Student: A proline flanked by valine and phenylalanines stands out in a greasy loop of our target, the 5-oxoprolinase subunit PxpB from Acidobacteriota.

The target sequence is: MPTNKSAGARFERASDQSLLIYFGEHITLEANESVRRLLHLLEQEPIAGVDNLHPAYCSLLVKFEALKWRHEELERKLRKYLGRLNQVRLPEPRLVEIPVYYGREFAPDLEEVAAMHGMTPERVIELHTRPTYLVYFLGFVPGFAYLGELPRELVTPRLPSPRRKVPAGSVGIAGNQTGVYPFETPGGWRLLGRSPLAMFRTDRDGLSLLSIGDRVRFVPVSRERFAEFEHA

The starting minibinder, 83 residues long, is: MITRKQAREIYRMAGPFQNLADALVDGPDELKTVEELVEMLKSPKPNEARRIYESQFGFPGPDPADMSREELEALLRKIVNAR

Folding the sequences together gives this model.
Amino acid sequence: MPTNKSAGARFERASDQSLLIYFGEHITLEANESVRRLLHLLEQEPIAGVDNLHPAYCSLLVKFEALKWRHEELERKLRKYLGRLNQVRLPEPRLVEIPVYYGREFAPDLEEVAAMHGMTPERVIELHTRPTYLVYFLGFVPGFAYLGELPRELVTPRLPSPRRKVPAGSVGIAGNQTGVYPFETPGGWRLLGRSPLAMFRTDRDGLSLLSIGDRVRFVPVSRERFAEFEHA
Amino acid sequence: MITRKQAREIYRMAGPFQNLADALVDGPDELKTVEELVEMLKSPKPNEARRIYESQFGFPGPDPADMSREELEALLRKIVNAR
């Protein structure tokens, strides 16, 4: 019989107007699924006076109106929601294919990553493109989705010093995670390639290309195909 | 400039912009200027969600609290003009 681990969820006062609900001490698929189930349930059955919901790997931050709720009252209400998580049917995840050019000019760290693991750059690309990753949540900057998990063979530490300018579209890895930088920023993830797709647009429904719970596959493309996406 | 609805959706997507939630409570559905967004993001607030976020994996890039005003403004201009 599956246990409802969310019944043992840990609540913390995050501020005078927020609660943090913590579904585990480690990043796991089960903990993240609980986050997504609670988020989904709260979106379908909103609590009056709850202003904002911010998911992460294994937690959900709940912001609320102090005039409407005290922490203890809202926690009791939320625990009733937690008791129903096993009944929540998450929608079927959509699959998003992201074209990536892994050529040398957009992949400053590919050869070092390959050397660190005793493999060829081509093998790194094969391993990186093989999984259908989960979007655990969005964070950092708009449009940045934390994807995981990398094949064990590709788990790689961050750069010792961050790169000052990571170009928009750069596809990176760090630890057991991968992701696409939506904008030019400094960053410490190791860069394997670049996607021509916009991860965030103000004129797109939903704004971000990716959403929590999506499945993602990277599809290697030629430089010429990359250029076709840029001109579309 | 972005609408209040867009700002709320951006806030849900990116932890560094958590102070935008306060802007979503307080105003008309007018577009926000980049300067207004910078001031909101630099405002002091307790932020346990950011601490938890950092303790689990760290940011792929700089924490907004550690960005210069000029860097944050440049980033926000790219975000609000992303078409």
């Amino acid at each position: 019989m599956p246990t409802n681990k969310s019944a043992g969820a840990r609540f913390e006062r995050a501020s005078d107007q927020s609660l943090l609900i913590y579904f585990g001490e480690h990043i796991t698929l089960e903990a993240n699924e609980s986050v997504r189930r609670l988020l989904h349930l709260l979106e379908q059955e909103p609590i009056a006076g709850v202003d904002n919901l911010h998911p992460a790997y294994c937690s959900l931050l709940v912001k609320f109106e102090a005039l409407k709720w005290r922490h203890e009252e809202l926690e009791r209400k939320l625990r009733k929601y937690l008791g129903r998580l096993n009944q929540v049917r998450l929608p079927e995840p959509r699959l998003v294919e992201i074209p990536v050019y892994y050529g040398r000019e957009f992949a400053p760290d590919l050869e070092e990553v390959a050397a660190m693991h005793g493999m060829t750059p081509e093998r790194v690309i094969e391993l990186h493109t093989r999984p259908t990753y989960l979007v655990y949540f969005l964070g950092f900057v708009p449009g940045f989705a934390y994807l995981g998990e990398l094949p064990r063979e590709l788990v790689t530490p961050r750069l010792p010093s961050p790169r000052r300018k990571v170009p928009a579209g750069s596809v990176g890895i760090a630890g057991n995670q991968t992701g696409v930088y939506p904008f030019e920023t400094p960053g410490g993830w190791r860069l394997l390639g670049r996607s021509p797709l916009a991860m965030f647009r103000t004129d797109r429904d939903g704004l971000s290309l990716l959403s929590i719970g999506d499945r993602v596959r990277f599809v290697p493309v030629s430089r010429e195909r990359f250029a076709e996406f840029e001109h579309a | 400039m972005i609408t209040r609805k867009q700002a709320r959706e951006i806030y849900r997507m990116a932890g560094p912009f958590q102070n935008l939630a306060d802007a979503l409570v307080d105003g008309p559905d007018e577009l926000k200027t980049v300067e207004e967004l910078v001031e909101m993001l630099k405002s002091p607030k307790p932020n346990e969600a950011r601490r938890i976020y950092e303790s689990q994996f760290g940011f792929p890039g700089p924490d907004p609290a550690d960005m210069s005003r000029e860097e944050l403004e440049a980033l926000l201009r790219k975000i609000v003009n992303a078409r």

How should I read the comparisons?

Tutor: Every structure and binding effect here is a computed prediction, and none is measured. Each candidate is built from the best design so far and compared with it.

Student: What happens with R12->T in the binder's first helix, plus K78->L and I79->W in its fifth?

Tutor: This candidate is expected to be a far weaker binder. Originally, R12 and K78 form salt bridges with target E43 and E184, while I79 nestles against target P142, F183 and F200. Lost charges and tryptophan's bulk may be responsible, but the candidate cannot be placed reliably on the target.

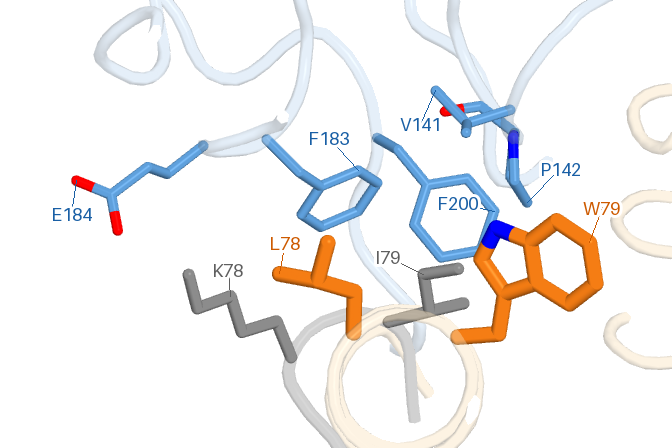
I79->W and K78->L, overlaid on the earlier pose near target P142, F183 and E184, with old side chains gray, new ones orange and target residues blue. The close-ups each come from a single predicted structure, whose polar contacts are dashed; the description keeps to bonds found in a majority of the models.

Student: What about P16->A and F57->G in the loops, with K78->Q?

Tutor: Together they are predicted to stabilize the complex, and they carry forward. Q78 trades the salt bridge for a hydrogen bond to target E184's backbone. A16 still touches target F140, while G57 gives up phenylalanine's aromatic contacts. No single replacement can take the credit.

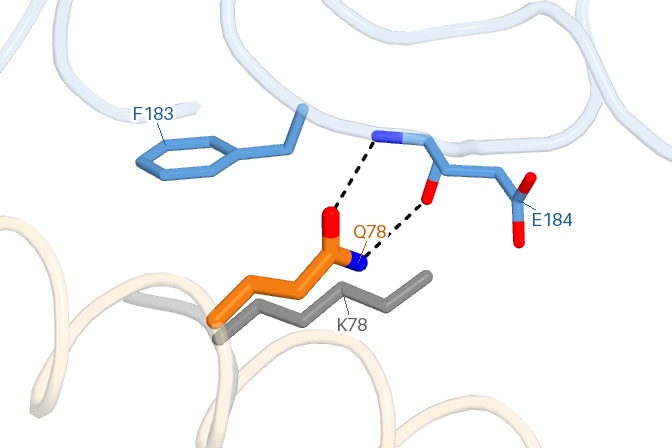
K78->Q beside target F183 and E184.

Student: And I79->Y with A82->Y, near the binder's C terminus?

Tutor: The pair is predicted to be severely damaging. Y79 keeps its neighbors and adds a hydrogen bond to target P142's backbone, but Y82 loses the backbone bonding to target T202. Two large rings may crowd this corner.

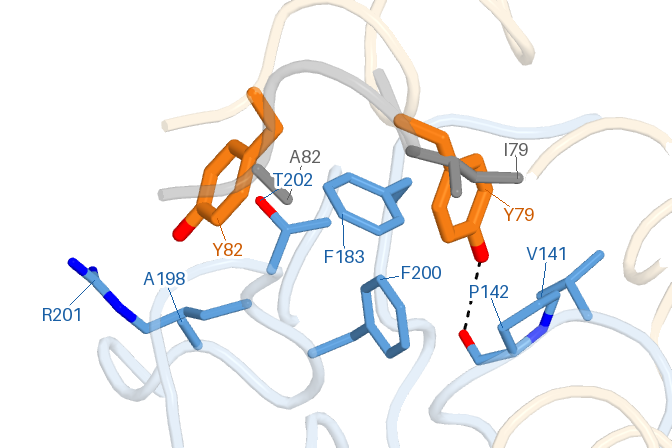
A82->Y and I79->Y near target P142, F183, F200 and T202.

Student: How do G15->A and F17->W fare, in the loop after helix 1?

Tutor: They are predicted to be tolerated, with no real gain, and are not kept. A15 adds contact with target H54. W17 still covers target V141 and P142 and bonds to the backbone of target F140, so a larger aromatic ring seems to fit.

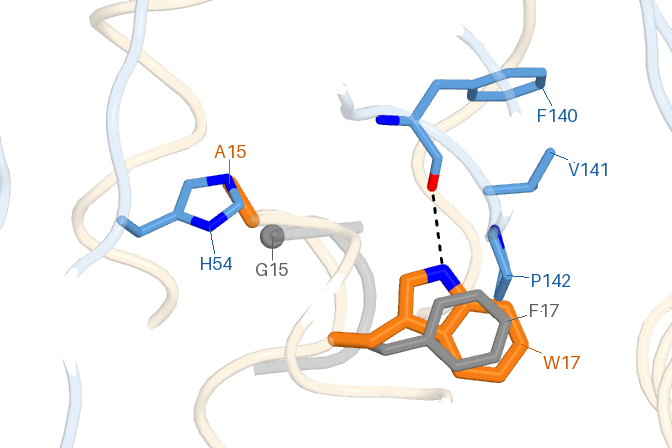
F17->W and G15->A with target H54, F140, V141 and P142.

Student: What does Q78->F do alone?

Tutor: It is predicted to destabilize the complex greatly. Phenylalanine still touches target F183, but its side chain cannot hydrogen-bond to target E184. This suggests that an aromatic neighbor is insufficient reason to give up a polar group.

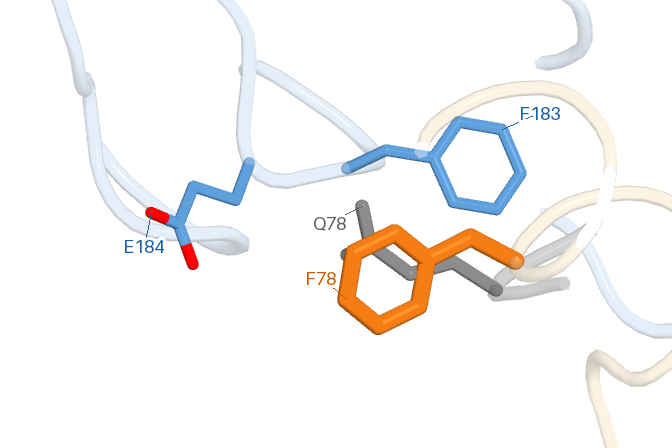
Q78->F beside target F183 and E184.

Student: And the loop replacement F59->Y?

Tutor: Predicted binding is about the same, so F59 stays. Tyrosine adds contact with target F140 and preserves the hydrogen bond to target R158, which uses the binder's backbone and is available with either ring.

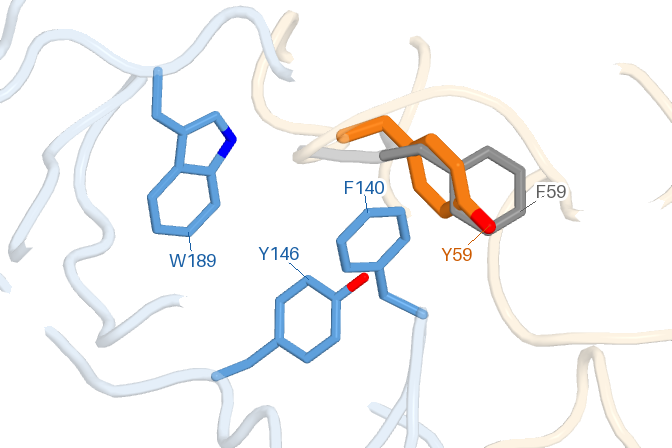
F59->Y near target F140, Y146 and W189.

Student: What about Y11->K in helix 1?

Tutor: It is predicted to be tolerated without benefit, and is left behind. Lysine lies against target N52 as tyrosine does, adding a hydrogen bond from its backbone. Apparently that contact does not require a ring.

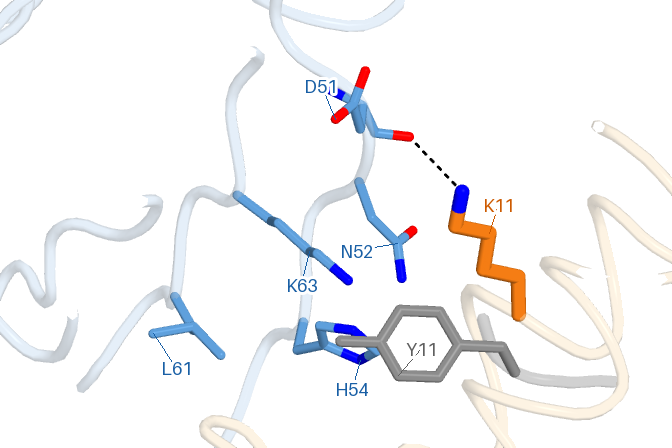
Y11->K near target D51, N52 and H54.

Student: Suppose we combine Y53->N in helix 4 with A14->L and G61->V in the loops?

Tutor: That is expected to be a weaker binder. Y53 rests against target H54 and F137 and hydrogen-bonds to the histidine, whereas the shorter asparagine hardly reaches the surface. L14 retains target V141 and P142, and V61 remains peripheral. Losing the ring is a plausible cause, though not an isolated one.

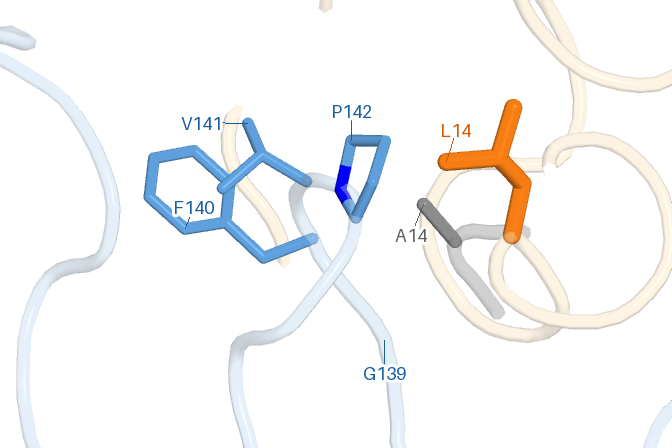
A14->L beside target residues G139 to P142.

Student: And E48->H in helix 4, with Q78->D?

Tutor: Little change is predicted, and neither is kept. H48 exchanges a salt bridge with target K63 and a hydrogen bond with target S15 for contact with target L20. D78 loses the bond to target E184, so that bond is not always essential. The contacts don't explain why these losses cost so little.

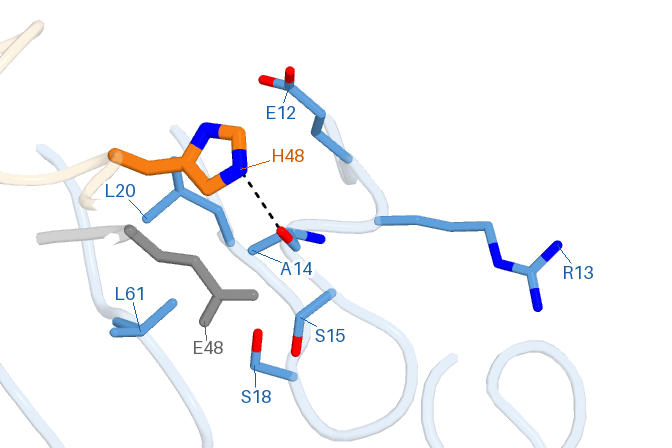
E48->H near target S15, S18 and L20.

Student: How about G57->Q, with L75->M and Q78->V in helix 5?

Tutor: The combination is predicted to be damaging. Q57 reaches target I27, but M75 leaves target F183 and T185 for V141, and V78 lacks the hydrogen bond to target E184. Helix 5 may sit less well as a result.

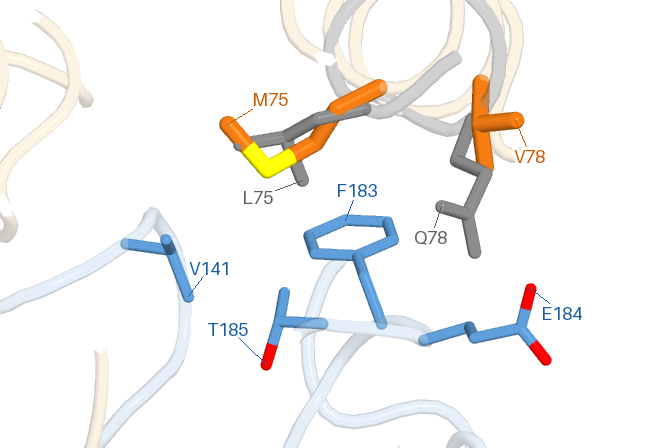
L75->M and Q78->V with target V141, F183, E184 and T185.

Student: What follows from E9->V in helix 1, F17->I and A82->Q?

Tutor: They are predicted to destabilize the complex. V9 still touches target L207, and Q82 preserves the backbone bonding to target T202. I17 keeps target P142 but loses V141, so a branched side chain may cover this loop less well than a ring.

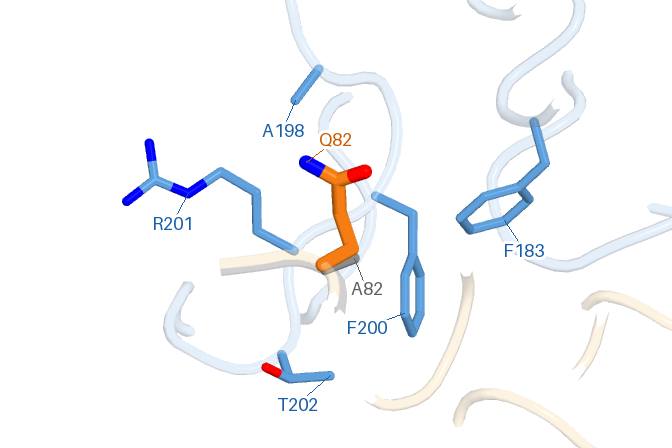
A82->Q near target F183, R201 and T202.

Student: And Q56->S in helix 4, P60->Y in the following loop, and Q78->N?

Tutor: A weaker binder is expected. P60 sits among target F140, F144, Y146, Y181 and W189, its backbone bonded to target Y181 and G188. Of these, tyrosine retains only Y146 and W189, suggesting that compact proline fits better. The shorter S56 and N78 also lose contact with target Y57 and E184, respectively.

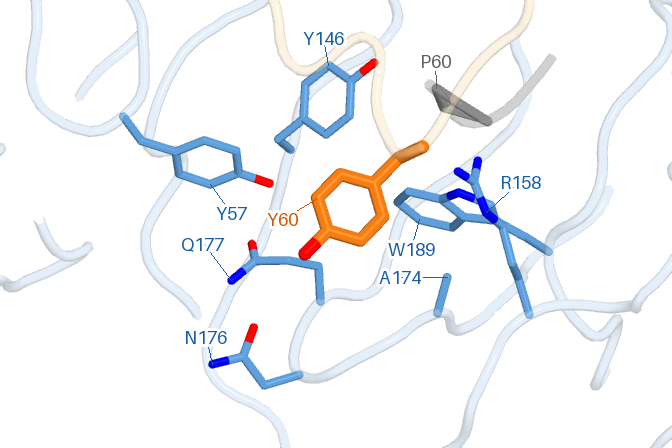
P60->Y near target Y146, R158 and W189.

Student: What does Y11->F do?

Tutor: It is predicted to be highly advantageous, and joins the best design so far. Without the hydroxyl, the ring moves from target N52 to P142, where a wholly nonpolar side chain probably suits the proline's hydrocarbon surface. Binder R8 also gains hydrogen bonds to target N52 and the backbone of D51.

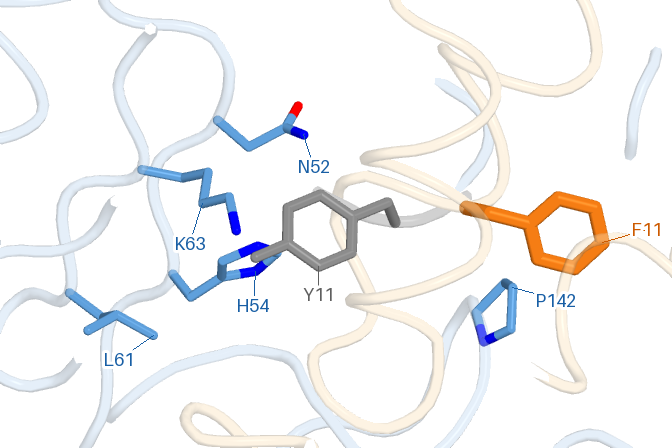
Y11->F with target N52, H54 and P142.

Student: What about K45->M and F59->N in the loops, with I79->V?

Tutor: This set is predicted to be damaging. M45 makes no lasting target contact. N59 keeps a backbone bond to target W189 but loses its hold on target R158, while V79 still meets target P142 and F183 and adds F200. The arginine contact may matter, though valine's smaller size could contribute.

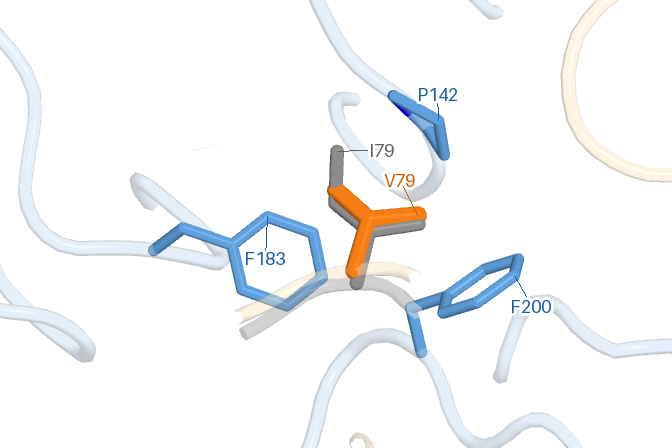
I79->V among target P142, F183 and F200.

Student: And A16->V, with V80->F in helix 5?

Tutor: They are expected to give a weaker binder. Position 16 still touches target F140, and position 80 only grazes target T202 either way, which explains little. Binder F59 loses contacts with target R158 and W189, so the effect may be indirect.

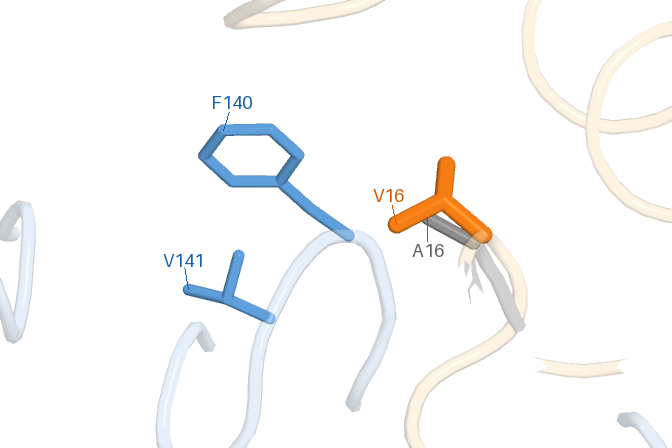
A16->V beside target F140 and V141.

Student: How does S55->K in helix 4 fare?

Tutor: It is predicted to be neutral, so S55 remains. Serine has no steady partner here and lysine merely brushes target Y22, apparently leaving the new charge little to do.

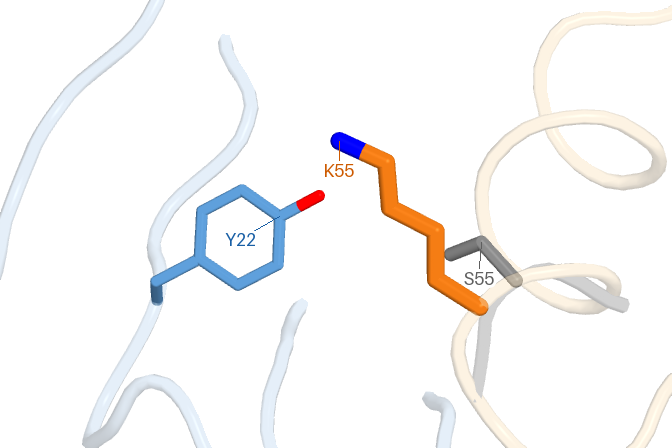
S55->K near target Y22.

Student: And V25->K in helix 2, with Q56->A?

Tutor: This candidate is expected to be a stronger binder, and both replacements carry forward. K25 keeps valine's contact with target D51 and adds a salt bridge to it. A56 gives up hydrogen bonds to target Y57, C58 and S59, but lies against target Y57 and Y146, its backbone bonding to target R158 and Q177. Charge pairing, a closer backbone approach or both could help.

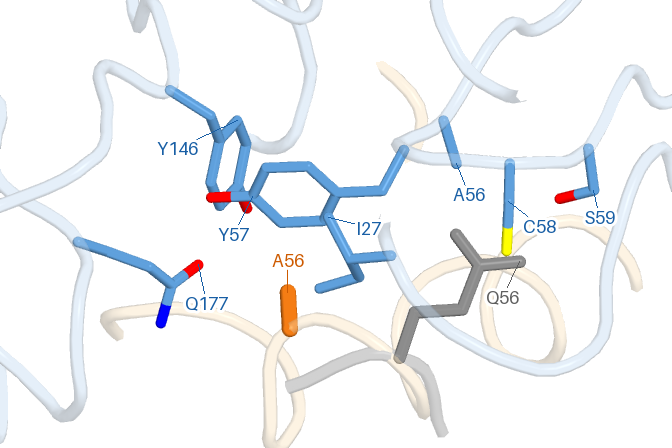
Q56->A near target Y57, S59, Y146 and Q177.

Student: What about R8->T and E9->G in helix 1, with F17->N?

Tutor: They are predicted to destabilize the complex severely. T8 loses the bond to target D51's backbone, N17 leaves target V141 and P142, and binder A16 detaches from target F140. Polar asparagine probably suits this greasy loop poorly, and glycine, though at the interface's edge, may loosen the helix.

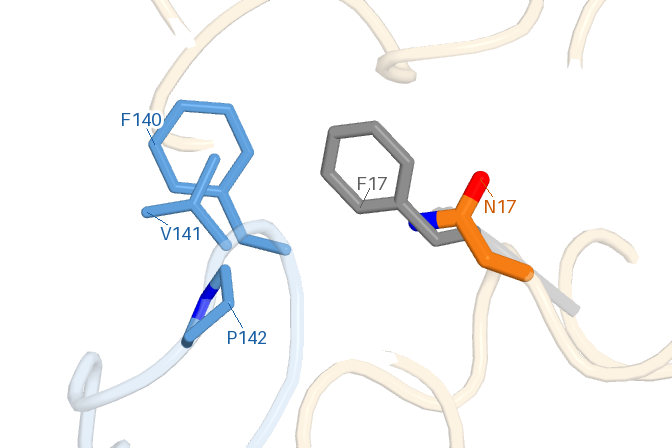
F17->N beside target F140, V141 and P142.

Student: Which design comes out best overall?

Tutor: The one carrying Y11->F, P16->A, V25->K, Q56->A, F57->G and K78->Q. It is expected to be a far stronger binder than the start, and its interface is modelled with confidence.

Its sequence is: MITRKQAREIFRMAGAFQNLADALKDGPDELKTVEELVEMLKSPKPNEARRIYESAGGFPGPDPADMSREELEALLRQIVNAR

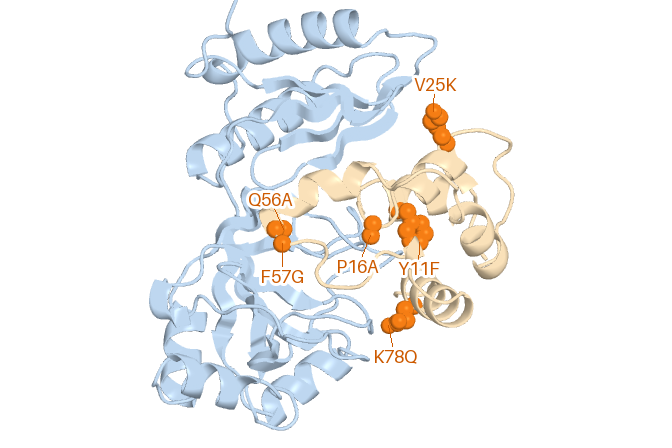
The whole final complex, with the target pale blue, the binder pale orange and side chains that differ from the start as orange spheres.

Student: So what does this target want from a binder?

Tutor: The predictions favor nonpolar cover around target V141 and P142, supplied by binder I10, F11, A14, I79 and an aromatic ring at 17. Phenylalanine at 11 has the clearest support, because it is compared alone. They also favor binder P60 in the target's aromatic cluster, Y53 against target F137, and a ring at 59.

Around that core, they favor binder K25 opposite target D51, Q78 reaching target E184's backbone, and small residues at 16, 56, 57 and 82, whose backbones make hydrogen bonds. They argue against phenylalanine at 78, large rings at 60, 79 and 82, and asparagine in place of the rings at 17, 53 and 59. Most of these preferences come from combined replacements, so they are less certain position by position.